How a three-helix minibinder sits on a YhcH/YjgK/YiaL family protein, one substitution at a time

The target is a YhcH/YjgK/YiaL family protein from an unclassified member of the Bdellovibrionales. The binder is an 84-residue minibinder made of three helices. The structures and the outcomes described here are all computed, not measured at the bench, so whether any of these designs really binds is unknown.

Target sequence: MIYDLQKNWSVYFDSPLWKEIGRFVSSLSADVEEGEHEIGRSGVIGRVSSNQTRSRSGAKPEAHNQFIDIQIVLTGEEIILCQPREFCRTSDPYVSERDVEFFYPDAGIPGVELRLVPGAFAIFYPQDAHTPLLMPRNQAELVKKIVIKVPVGAAI

Starting binder sequence: NAVAAAHQALAYRQFFLDQMYDEQERQGVSPEQTRRDAAFVLRALEELQRARAAGNGGRLTREQRREIAREVRRRLREFRRRQR

The two are predicted to dock like this:
């Protein structure tokens, strides 16, 4: 799991693919059209969407096997919980068609709380169970975000 | 290449299904109905992606992706209407 400011992208990533993703990320504005965006011709896809933040109560952690998630807030804010996948107990077994496994929420599992704001980014690898779209304040708020799916094994 | 095209197709299906699950949860659709809809949608996506990708090295253009999305949503509406 990585959490940092977008201006620090080159600290983590040096390959041509990840540099291309970095250029795409640096070009994003709050006005970007919702829906799917192809990043160059690499086959890397991002989806821009707007969602209400949700209560932590009953929110299930998720993990992926085939893609690395890049999550970036364009407007608003969200909390994402992140816990080692190995410590989580499966509630919904992995489904390859969705590339997702869900886990029981458990506050007793050690982890981190990430606050996503414009200018930051988070990266979730397959070993990172994460619970997105949580309220930063005790009320539902609109967040506009992009989720970018990067194939596992892409050069860093 | 073929690997990049396969990853693209998978990512689009995953995004489509995730959006459908979110929408149906907001609409109060039962988990059982959502699973039926997801199975239908997955078959429709795979069929249309395969048919459209044949002439472009396995890749879909933006226009093809939009057309597929419209057609899958149309088919899903018909599928649900027939279940009454």
């Amino acid at each position: 799991m990585i959490y940092d400011l977008q201006k620090n992208w080159s600290v983590y990533f040096d390959s041509p693919l990840w540099k291309e993703i970095g250029r795409f990320v640096s070009s994003l504005s709050a006005d970007v059209e919702e829906g799917e965006h192809e990043i160059g011709r690499s086959g890397v896809i991002g989806r821009v969407s707007s969602n209400q933040t949700r209560s932590r109560s009953g929110a299930k952690p998720e993990a992926h096997n085939q893609f690395i998630d890049i999550q970036i807030v364009l407007t608003g804010e969200e909390i994402i919980l992140c816990q080692p996948r190995e410590f989580c107990r499966t509630s919904d077994p992995y489904v390859s068609e969705r590339d997702v496994e869900f886990f029981y929420p458990d506050a007793g599992i050690p982890g981190v709380e990430l606050r996503l704001v414009p200018g930051a980014f988070a990266i979730f690898y397959p070993q990172d169970a994460h619970t997105p779209l949580l309220m930063p304040r005790n009320q539902a708020e609109l967040v506009k975000k992009i989720v970018i799916k990067v194939p596992v094994g892409a050069a860093i | 290449n073929a690997v990049a095209a396969a990853h693209q197709a998978l990512a689009y299906r995953q995004f489509f299904l995730d959006q459908m699950y979110d929408e149906q949860e907001r609409q109060g659709v039962s988990p059982e109905q959502t699973r039926r809809d997801a199975a239908f949608v997955l078959r429709a996506l795979e069929e249309l992606q395969r048919a459209r990708a044949a002439g472009n090295g396995g890749r879909l253009t933006r226009e093809q992706r939009r057309e597929i999305a419209r057609e899958v949503r149309r088919r899903l509406r018909e599928f649900r209407r027939r279940q009454r």

In the starting model, helix 1 of the binder does most of the work. Its Phe15 lies on a strand surface of the target formed by Ile45, Gly46, Arg47, Val147 and Lys149, and Phe15's backbone hydrogen-bonds to Arg47. Nearby, Ala11 and Leu10 touch the target's Phe67, His7 rests on Phe67 and Pro151, and Tyr12 covers Glu36 and Ile45. Further along the helix, Gln14, Leu17, Asp18 and Tyr21 gather around the target's Arg98, with Asp18 forming a salt bridge to it. The rest of the binder adds less: Leu42 on helix 2 touches the target's Glu97, while Arg59 in a loop and Arg65 on helix 3 both pair with the target's Glu38. Each step below is compared with the reference, meaning the best design so far.

Q: Step 1. What happens when two helix 1 residues change together, Phe15 to Tyr and Leu17 to Ala?

A: The pair comes out behind in the prediction, and the reference stays as it was. Phe15 had its broad contact with the target's strands, and Leu17 lay against the target's Arg98. With both changed, the model no longer settles on a definite placement, so there are no new contacts to read. Alanine offers much less surface than leucine, which may contribute, but the two effects can't be separated.

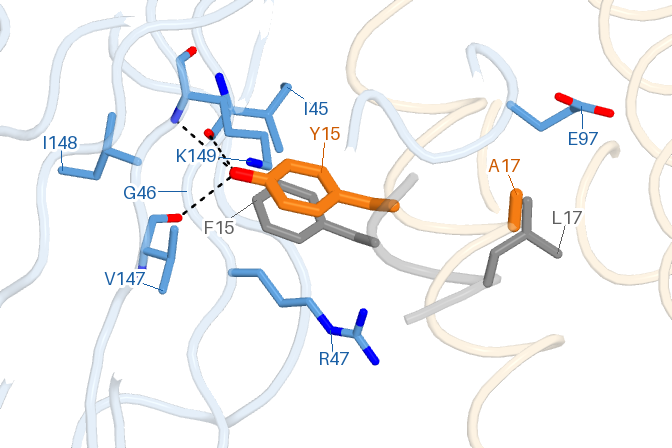
Phe15 to Tyr and Leu17 to Ala, near target residues Ile45, Arg47, Glu97 and Lys149, with old side chains gray, new ones orange and the target's residues blue. In every panel, a dashed line is a polar contact in that particular model; the text follows the consensus of the predictions, so the two can differ.

Q: Step 2. Near the start of helix 1, what do His7 to Ala and Gln8 to Arg do together?

A: Binding is predicted to stay about level, so neither substitution is carried forward. Ala7 keeps contact with the target's Pro151 but loses Phe67. Arg8 gives up Gln8's hydrogen bond to the target's Glu38 and lies on Gly43 and Ile45 instead. Gln19 of the binder also picks up a hydrogen bond to the target's Arg47. The gains and losses may roughly cancel.

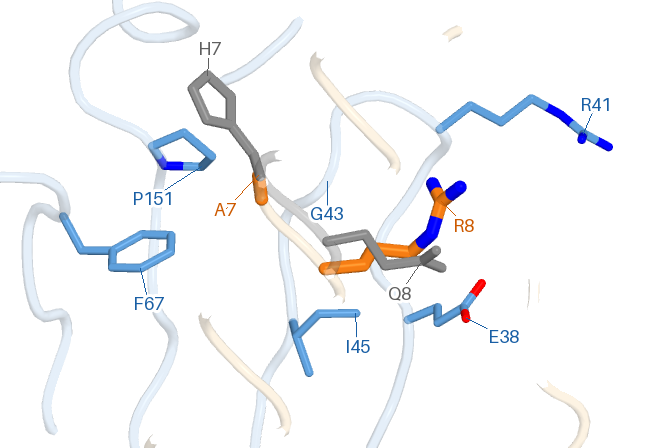
His7 to Ala and Gln8 to Arg, near target residues Glu38, Gly43, Ile45, Phe67 and Pro151.

Q: Step 3. How does helix 1 respond to Phe15 to Ile combined with Asp18 to Leu?

A: This pair is predicted to weaken binding by a large margin, and the reference is unchanged. The model finds no dependable pose for it. In the reference, Phe15 spans the target's strands and Asp18 forms a salt bridge with Arg98. Leucine carries no charge and can't replace that salt bridge, which is a plausible part of the loss, though the change at Phe15 came with it.

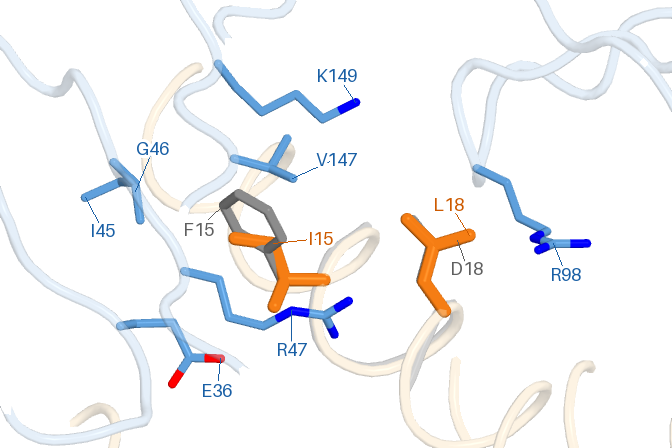
Phe15 to Ile and Asp18 to Leu, laid onto the earlier design's pose near target residues Ile45, Arg47, Arg98 and Lys149.

Q: Step 4. What does a single polar substitution on helix 1, Leu10 to Gln, do?

A: It comes out ahead in the prediction and becomes part of the reference. Leu10 had been resting on the target's Gln66 and Phe67. Gln10 still touches Phe67 and now hydrogen-bonds to Gln66. A polar side chain probably suits this spot because it can satisfy a polar neighbor while still covering the ring beside it. Gln14 of the binder also gains a hydrogen bond to Gln66.

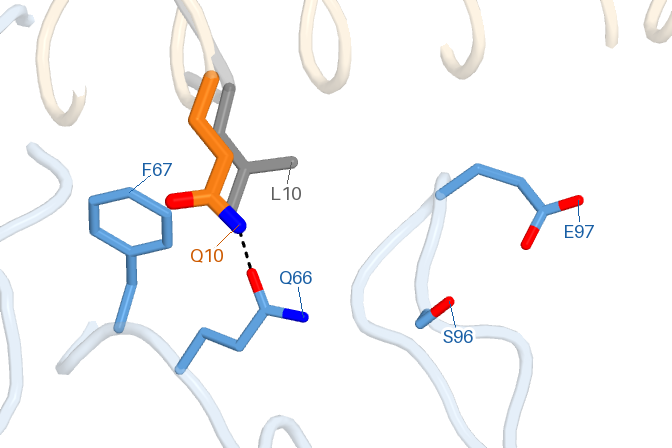
Leu10 to Gln, near target residues Gln66, Phe67, Ser96 and Glu97.

Q: Step 5. With Gln10 in place, what do Ala4 to Val and Ala11 to Lys do on helix 1?

A: Together they are predicted to diminish binding, and the reference keeps both alanines. Val4 settles on the target's Gly43, Val44 and Pro151, where Ala4 made only marginal contact. Lys11 still reaches Ile45 and Phe67 but now also lies close to the target's Lys149. Two positive charges so near each other are a likely cost, although Val4 can't be ruled out as a contributor.

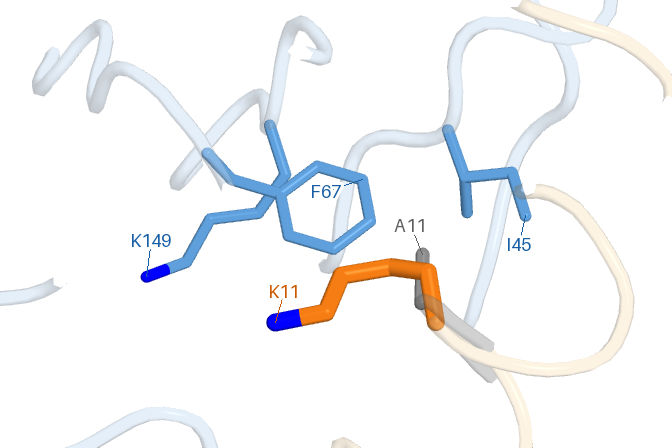
Ala11 to Lys, near target residues Ile45, Phe67 and Lys149.

Q: Step 6. What if Tyr12, in the middle of helix 1, changes from Tyr12 to Met?

A: Binding is predicted to weaken greatly, so Tyr12 stays. In the reference it lies against the target's Glu36, and with methionine there the model has no reliable placement. Methionine lacks tyrosine's aromatic ring and hydroxyl, but one lost contact doesn't explain so large a drop.

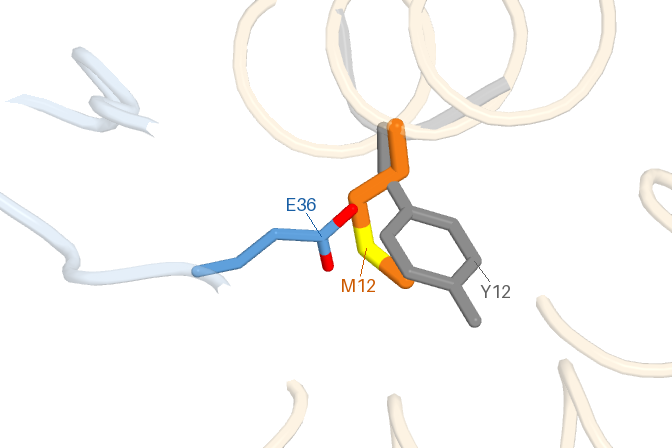
Tyr12 to Met, near target residue Glu36.

Q: Step 7. Back near the start of helix 1, how does His7 to Met fare?

A: It comes out behind in the prediction, and the reference keeps His7. The substituted residue itself doesn't show why: Met7 holds on to the target's Pro151 and adds Phe67. Elsewhere, Gln14 loses its hydrogen bond to Gln66 and Arg59 loses one to the backbone of Arg41, while Arg65 gains a salt bridge with Glu38. These mixed shifts leave the result without a clear cause.

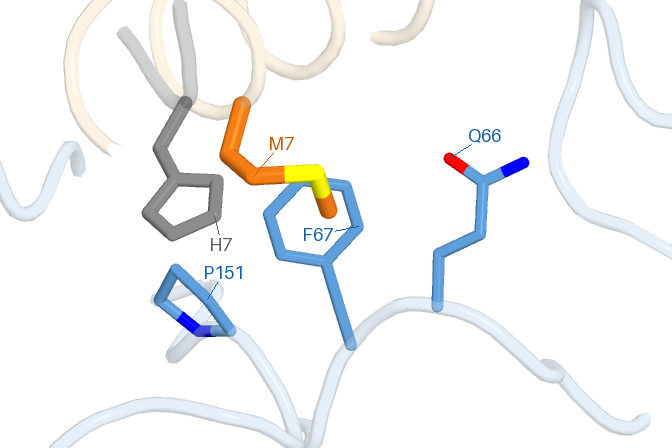
His7 to Met, near target residues Gln66, Phe67 and Pro151.

Q: Step 8. Moving to helix 2, what does trimming Leu42 to Ala do?

A: The smaller residue is predicted to strengthen binding, and Ala42 joins Gln10 in the reference. Both leucine and alanine touch the target's Glu97. A greasy leucine gains little beside a charged residue, which may be why losing its bulk does no harm. The contacts don't fully account for the improvement: Tyr12 gains Ile45, but Arg66 of the binder loses a salt bridge with the target's Glu33.

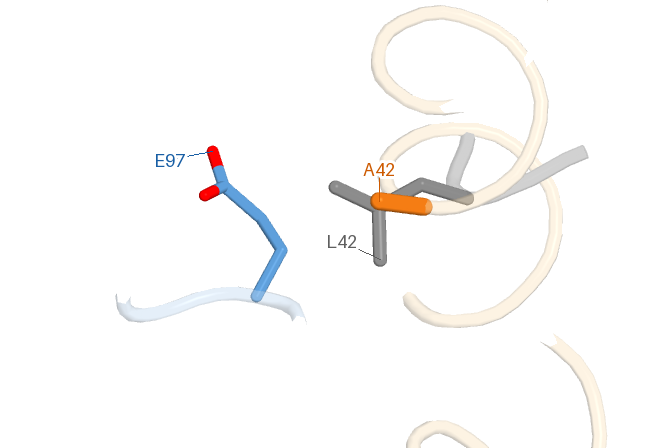
Leu42 to Ala, near target residue Glu97.

Q: Step 9. On helix 1, can an aromatic, polar residue serve at position 14, with Gln14 to His?

A: The prediction puts it about level with the reference, which keeps Gln14. His14 retains the contacts with the target's Phe67, Arg98 and Asp99, and its side chain adds hydrogen bonds to the backbone of Ser96 and Glu97. Those extra bonds bring no visible benefit, perhaps because they only replace bonds to water.

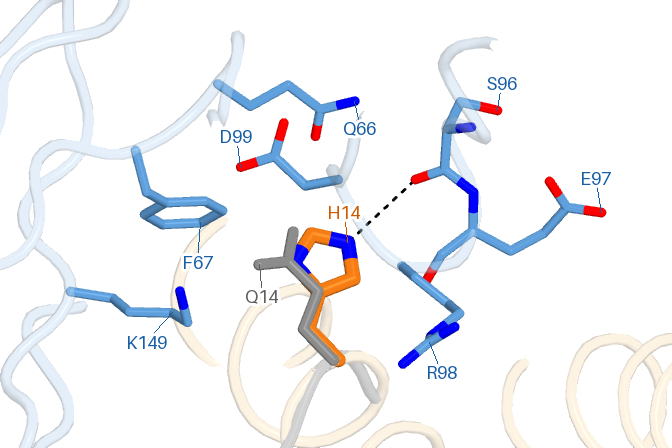
Gln14 to His, near target residues Phe67, Ser96, Glu97, Arg98 and Asp99.

Q: Step 10. What happens with Gln14 to Ile on helix 1 and Glu46 to Arg on helix 2?

A: The pair is predicted to boost binding, and both substitutions enter the reference. Ile14 keeps the target's Phe67, Arg98 and Asp99 and adds Lys149. Glu46 had no steady contact, while Arg46 comes just within reach of the target's Glu97. A nonpolar side chain against Phe67 and an opposite charge near Glu97 are both reasonable explanations, and this step can't say which matters more.

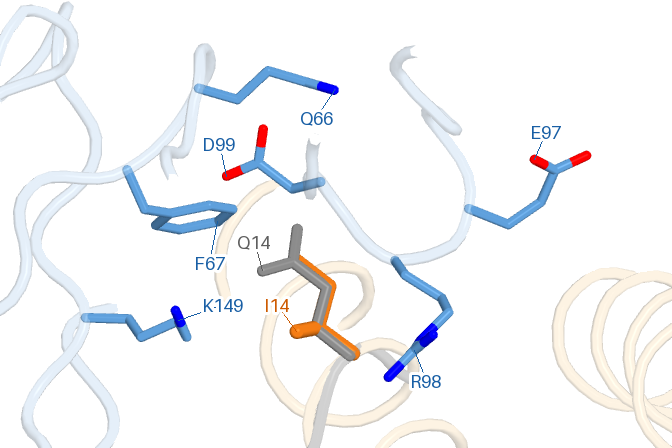
Gln14 to Ile, near target residues Phe67, Arg98, Asp99 and Lys149.

Q: Step 11. What does a positive charge do at the center of helix 1, with Phe15 to Lys alone?

A: It comes out far behind in the prediction, and Phe15 remains. Lys15 touches the target's Glu36, Ile45 and Arg47, but contact with Gly46 and Lys149 is gone, as is the backbone hydrogen bond to Arg47. Losing a large nonpolar ring is a likely cause.

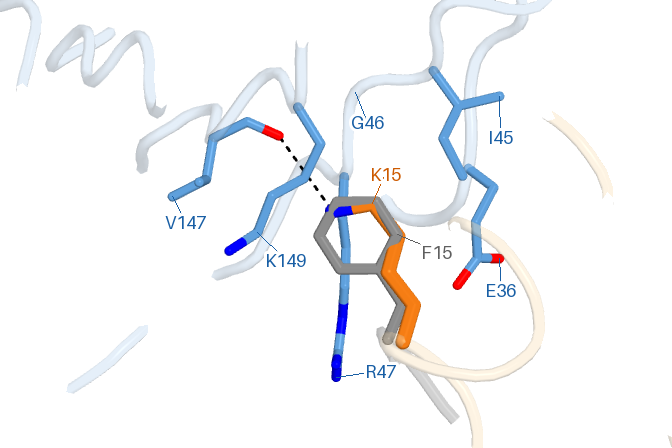
Phe15 to Lys, near target residues Glu36, Ile45, Arg47 and Lys149.

Q: Step 12. Does Ala53 to Gly, on helix 2, make a difference?

A: Hardly any: predicted binding is about the same, and the reference keeps Ala53. Neither residue has a steady contact with the target, which fits the flat result.

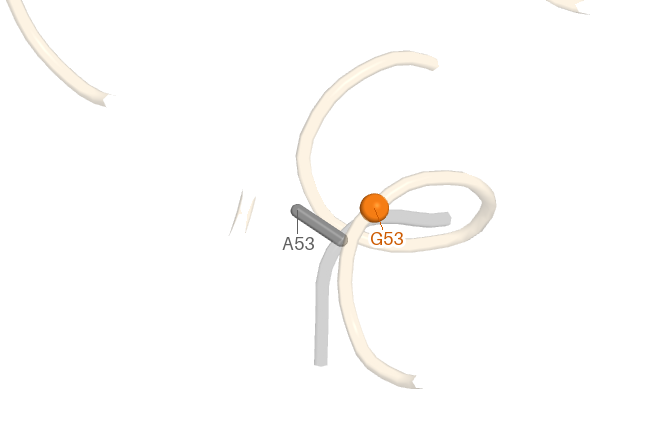
Ala53 to Gly on helix 2, with no target residue close enough to be drawn.

Q: Step 13. What if the loop's charged residue becomes aromatic, with Arg59 to Phe?

A: Predicted binding holds about level, and Arg59 stays in the reference. Its salt bridge with the target's Glu38 disappears, and Phe59 lies on the target's Arg41 instead. Arg65 on helix 3 now pairs with Glu38, which may make up for the lost charge.

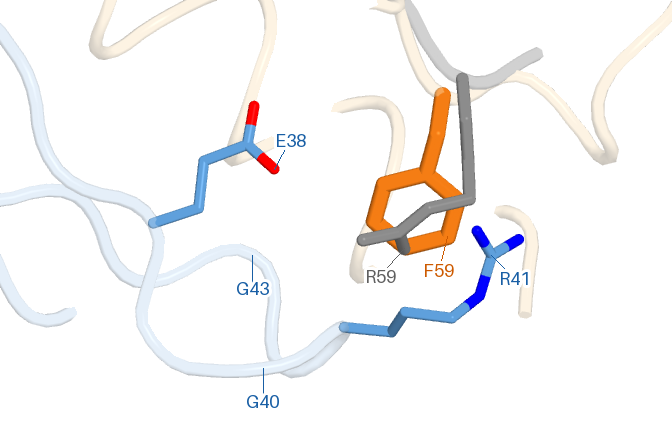
Arg59 to Phe, near target residues Glu38, Gly40, Arg41 and Gly43.

Q: Step 14. Would a negative charge suit position 15 of helix 1, with Phe15 to Glu?

A: The substitution is predicted to diminish binding severely, so Phe15 is kept. Glu15 holds only the target's Arg47, losing Ile45, Gly46, Lys149 and the backbone hydrogen bond. Even with positive residues nearby, a charge doesn't seem to replace the ring's wide nonpolar contact.

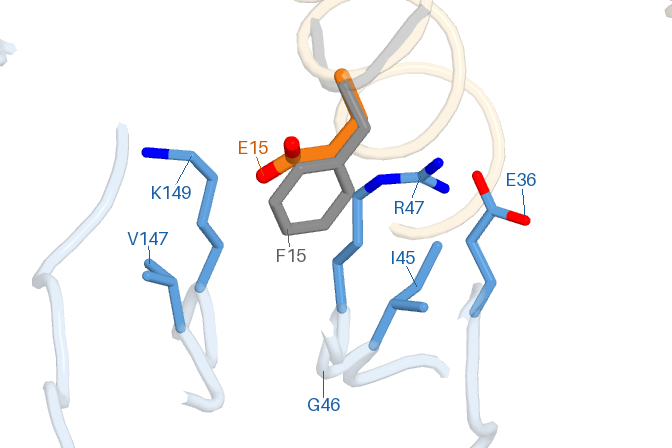
Phe15 to Glu, near target residues Ile45, Gly46, Arg47 and Lys149.

Q: Step 15. On helix 1, what do Gln10 to Leu and Tyr21 to Ala do together?

A: They are predicted to weaken binding by a wide margin, and neither is carried forward. The reference has Gln10 bonded to the target's Gln66 and Tyr21 lying on Arg98, but the model can't place the variant with confidence. Alanine is far smaller than tyrosine and probably covers Arg98 poorly, though the change at position 10 may share the blame.

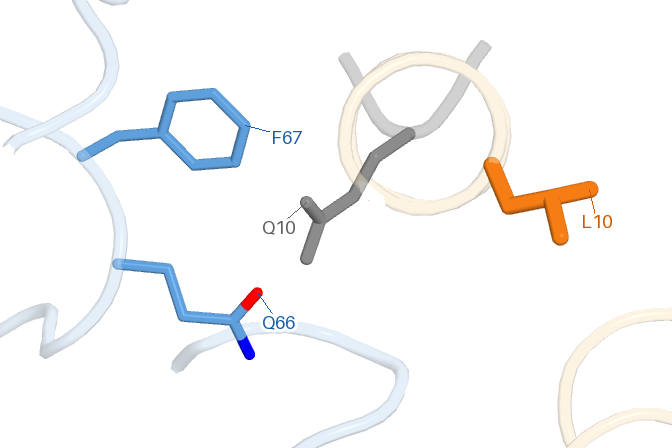
Gln10 to Leu, near target residues Gln66 and Phe67.

Q: Step 16. Is the charge at Arg62 on helix 3 needed, or will Arg62 to His do?

A: The two come out about even in the prediction, and the reference retains Arg62. The arginine forms a salt bridge with the target's Glu33, while His62 has no steady contact. That salt bridge probably contributes little overall.

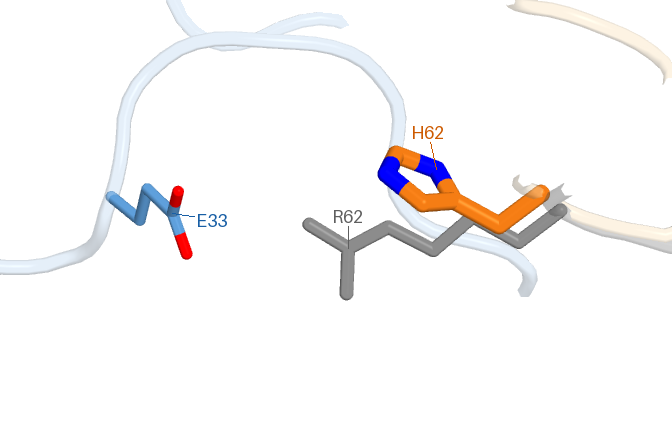
Arg62 to His, near target residue Glu33.

Q: Step 17. What if Gln10 to Leu is paired with a bulkier replacement on helix 1, Tyr21 to Leu?

A: This pair also comes out behind in the prediction, though less severely than the one with Ala21, and the reference is unchanged. Leu10 keeps the target's Phe67 but can't hydrogen-bond to Gln66 through its side chain. Leu21 still touches Arg98. Since both pairs contain Leu10, the milder loss suggests that bulk at position 21 helps.

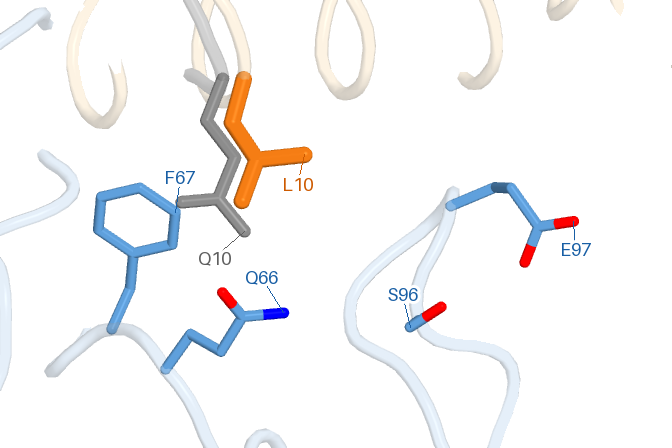
Gln10 to Leu, near target residues Gln66, Phe67, Ser96 and Glu97.

Q: Step 18. Can helix 1 take a larger nonpolar residue at position 11, with Ala11 to Ile?

A: It can, with predicted binding about level, but the reference keeps Ala11. Ile11 holds the target's Ile45 and Phe67 and adds Lys149, while neighboring Ile14 loses Lys149. The added bulk may simply take over a contact already being made.

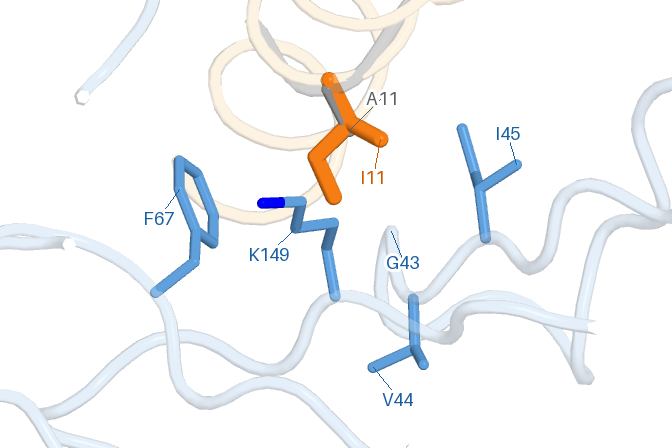
Ala11 to Ile, near target residues Ile45, Phe67 and Lys149.

Q: Step 19. What do two aromatic substitutions on helix 1, Gln8 to Trp and Phe15 to Tyr, do together?

A: They are predicted to weaken binding, and the reference stands. Trp8 covers the target's Glu38, Gly43 and Ile45 but loses Gln8's hydrogen bond to Glu38. Tyr15 keeps Phe15's contacts and adds hydrogen bonds to the backbone of Ile45, Val147 and Lys149. The contacts therefore don't explain the loss, and the two changes can't be told apart.

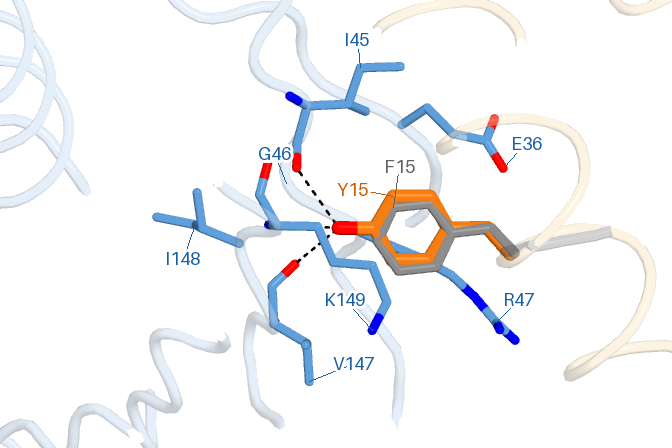
Phe15 to Tyr, near target residues Ile45, Arg47, Val147 and Lys149.

The best design overall is the reference from step 10. It carries Leu10 to Gln, Gln14 to Ile, Leu42 to Ala and Glu46 to Arg, and its predicted gain over the starting design is large.

Final binder sequence: NAVAAAHQAQAYRIFFLDQMYDEQERQGVSPEQTRRDAAFVARALRELQRARAAGNGGRLTREQRREIAREVRRRLREFRRRQR

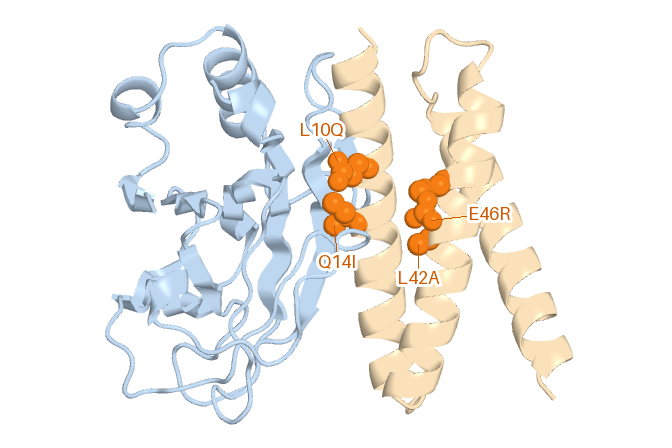
The whole final complex, with the target pale blue, the binder pale orange and the side chains that differ from the start shown as orange spheres.

What does this target want from a binder? The predictions favor a helix centered on a large aromatic residue. Phe15 fills that role against Ile45, Gly46, Arg47 and Lys149 of the target; lysine and glutamate there each fare far worse, and tyrosine and isoleucine fall behind in pairs. Tyr12, beside Glu36 and Ile45, also looks important, since methionine is a poor stand-in.

Around that center, the predictions favor glutamine at position 10, where it can bond to Gln66 and still cover Phe67. Isoleucine at 14 looks promising, but it arrived together with Arg46. Position 11 accepts alanine or isoleucine, while lysine near the target's Lys149 is best avoided, with some doubt because Val4 came with it. Near Arg98, a bulky residue at 21 seems preferable to alanine, and keeping Asp18's negative charge is sensible though not tested alone. On helix 2, a small residue at 42 is favored over leucine beside Glu97.

The edges are more forgiving. Single changes at Arg59, Arg62 and Ala53 barely alter the prediction, so a salt bridge at the rim shouldn't be assumed to add much. Nor do extra contacts guarantee a gain, as methionine at position 7 shows.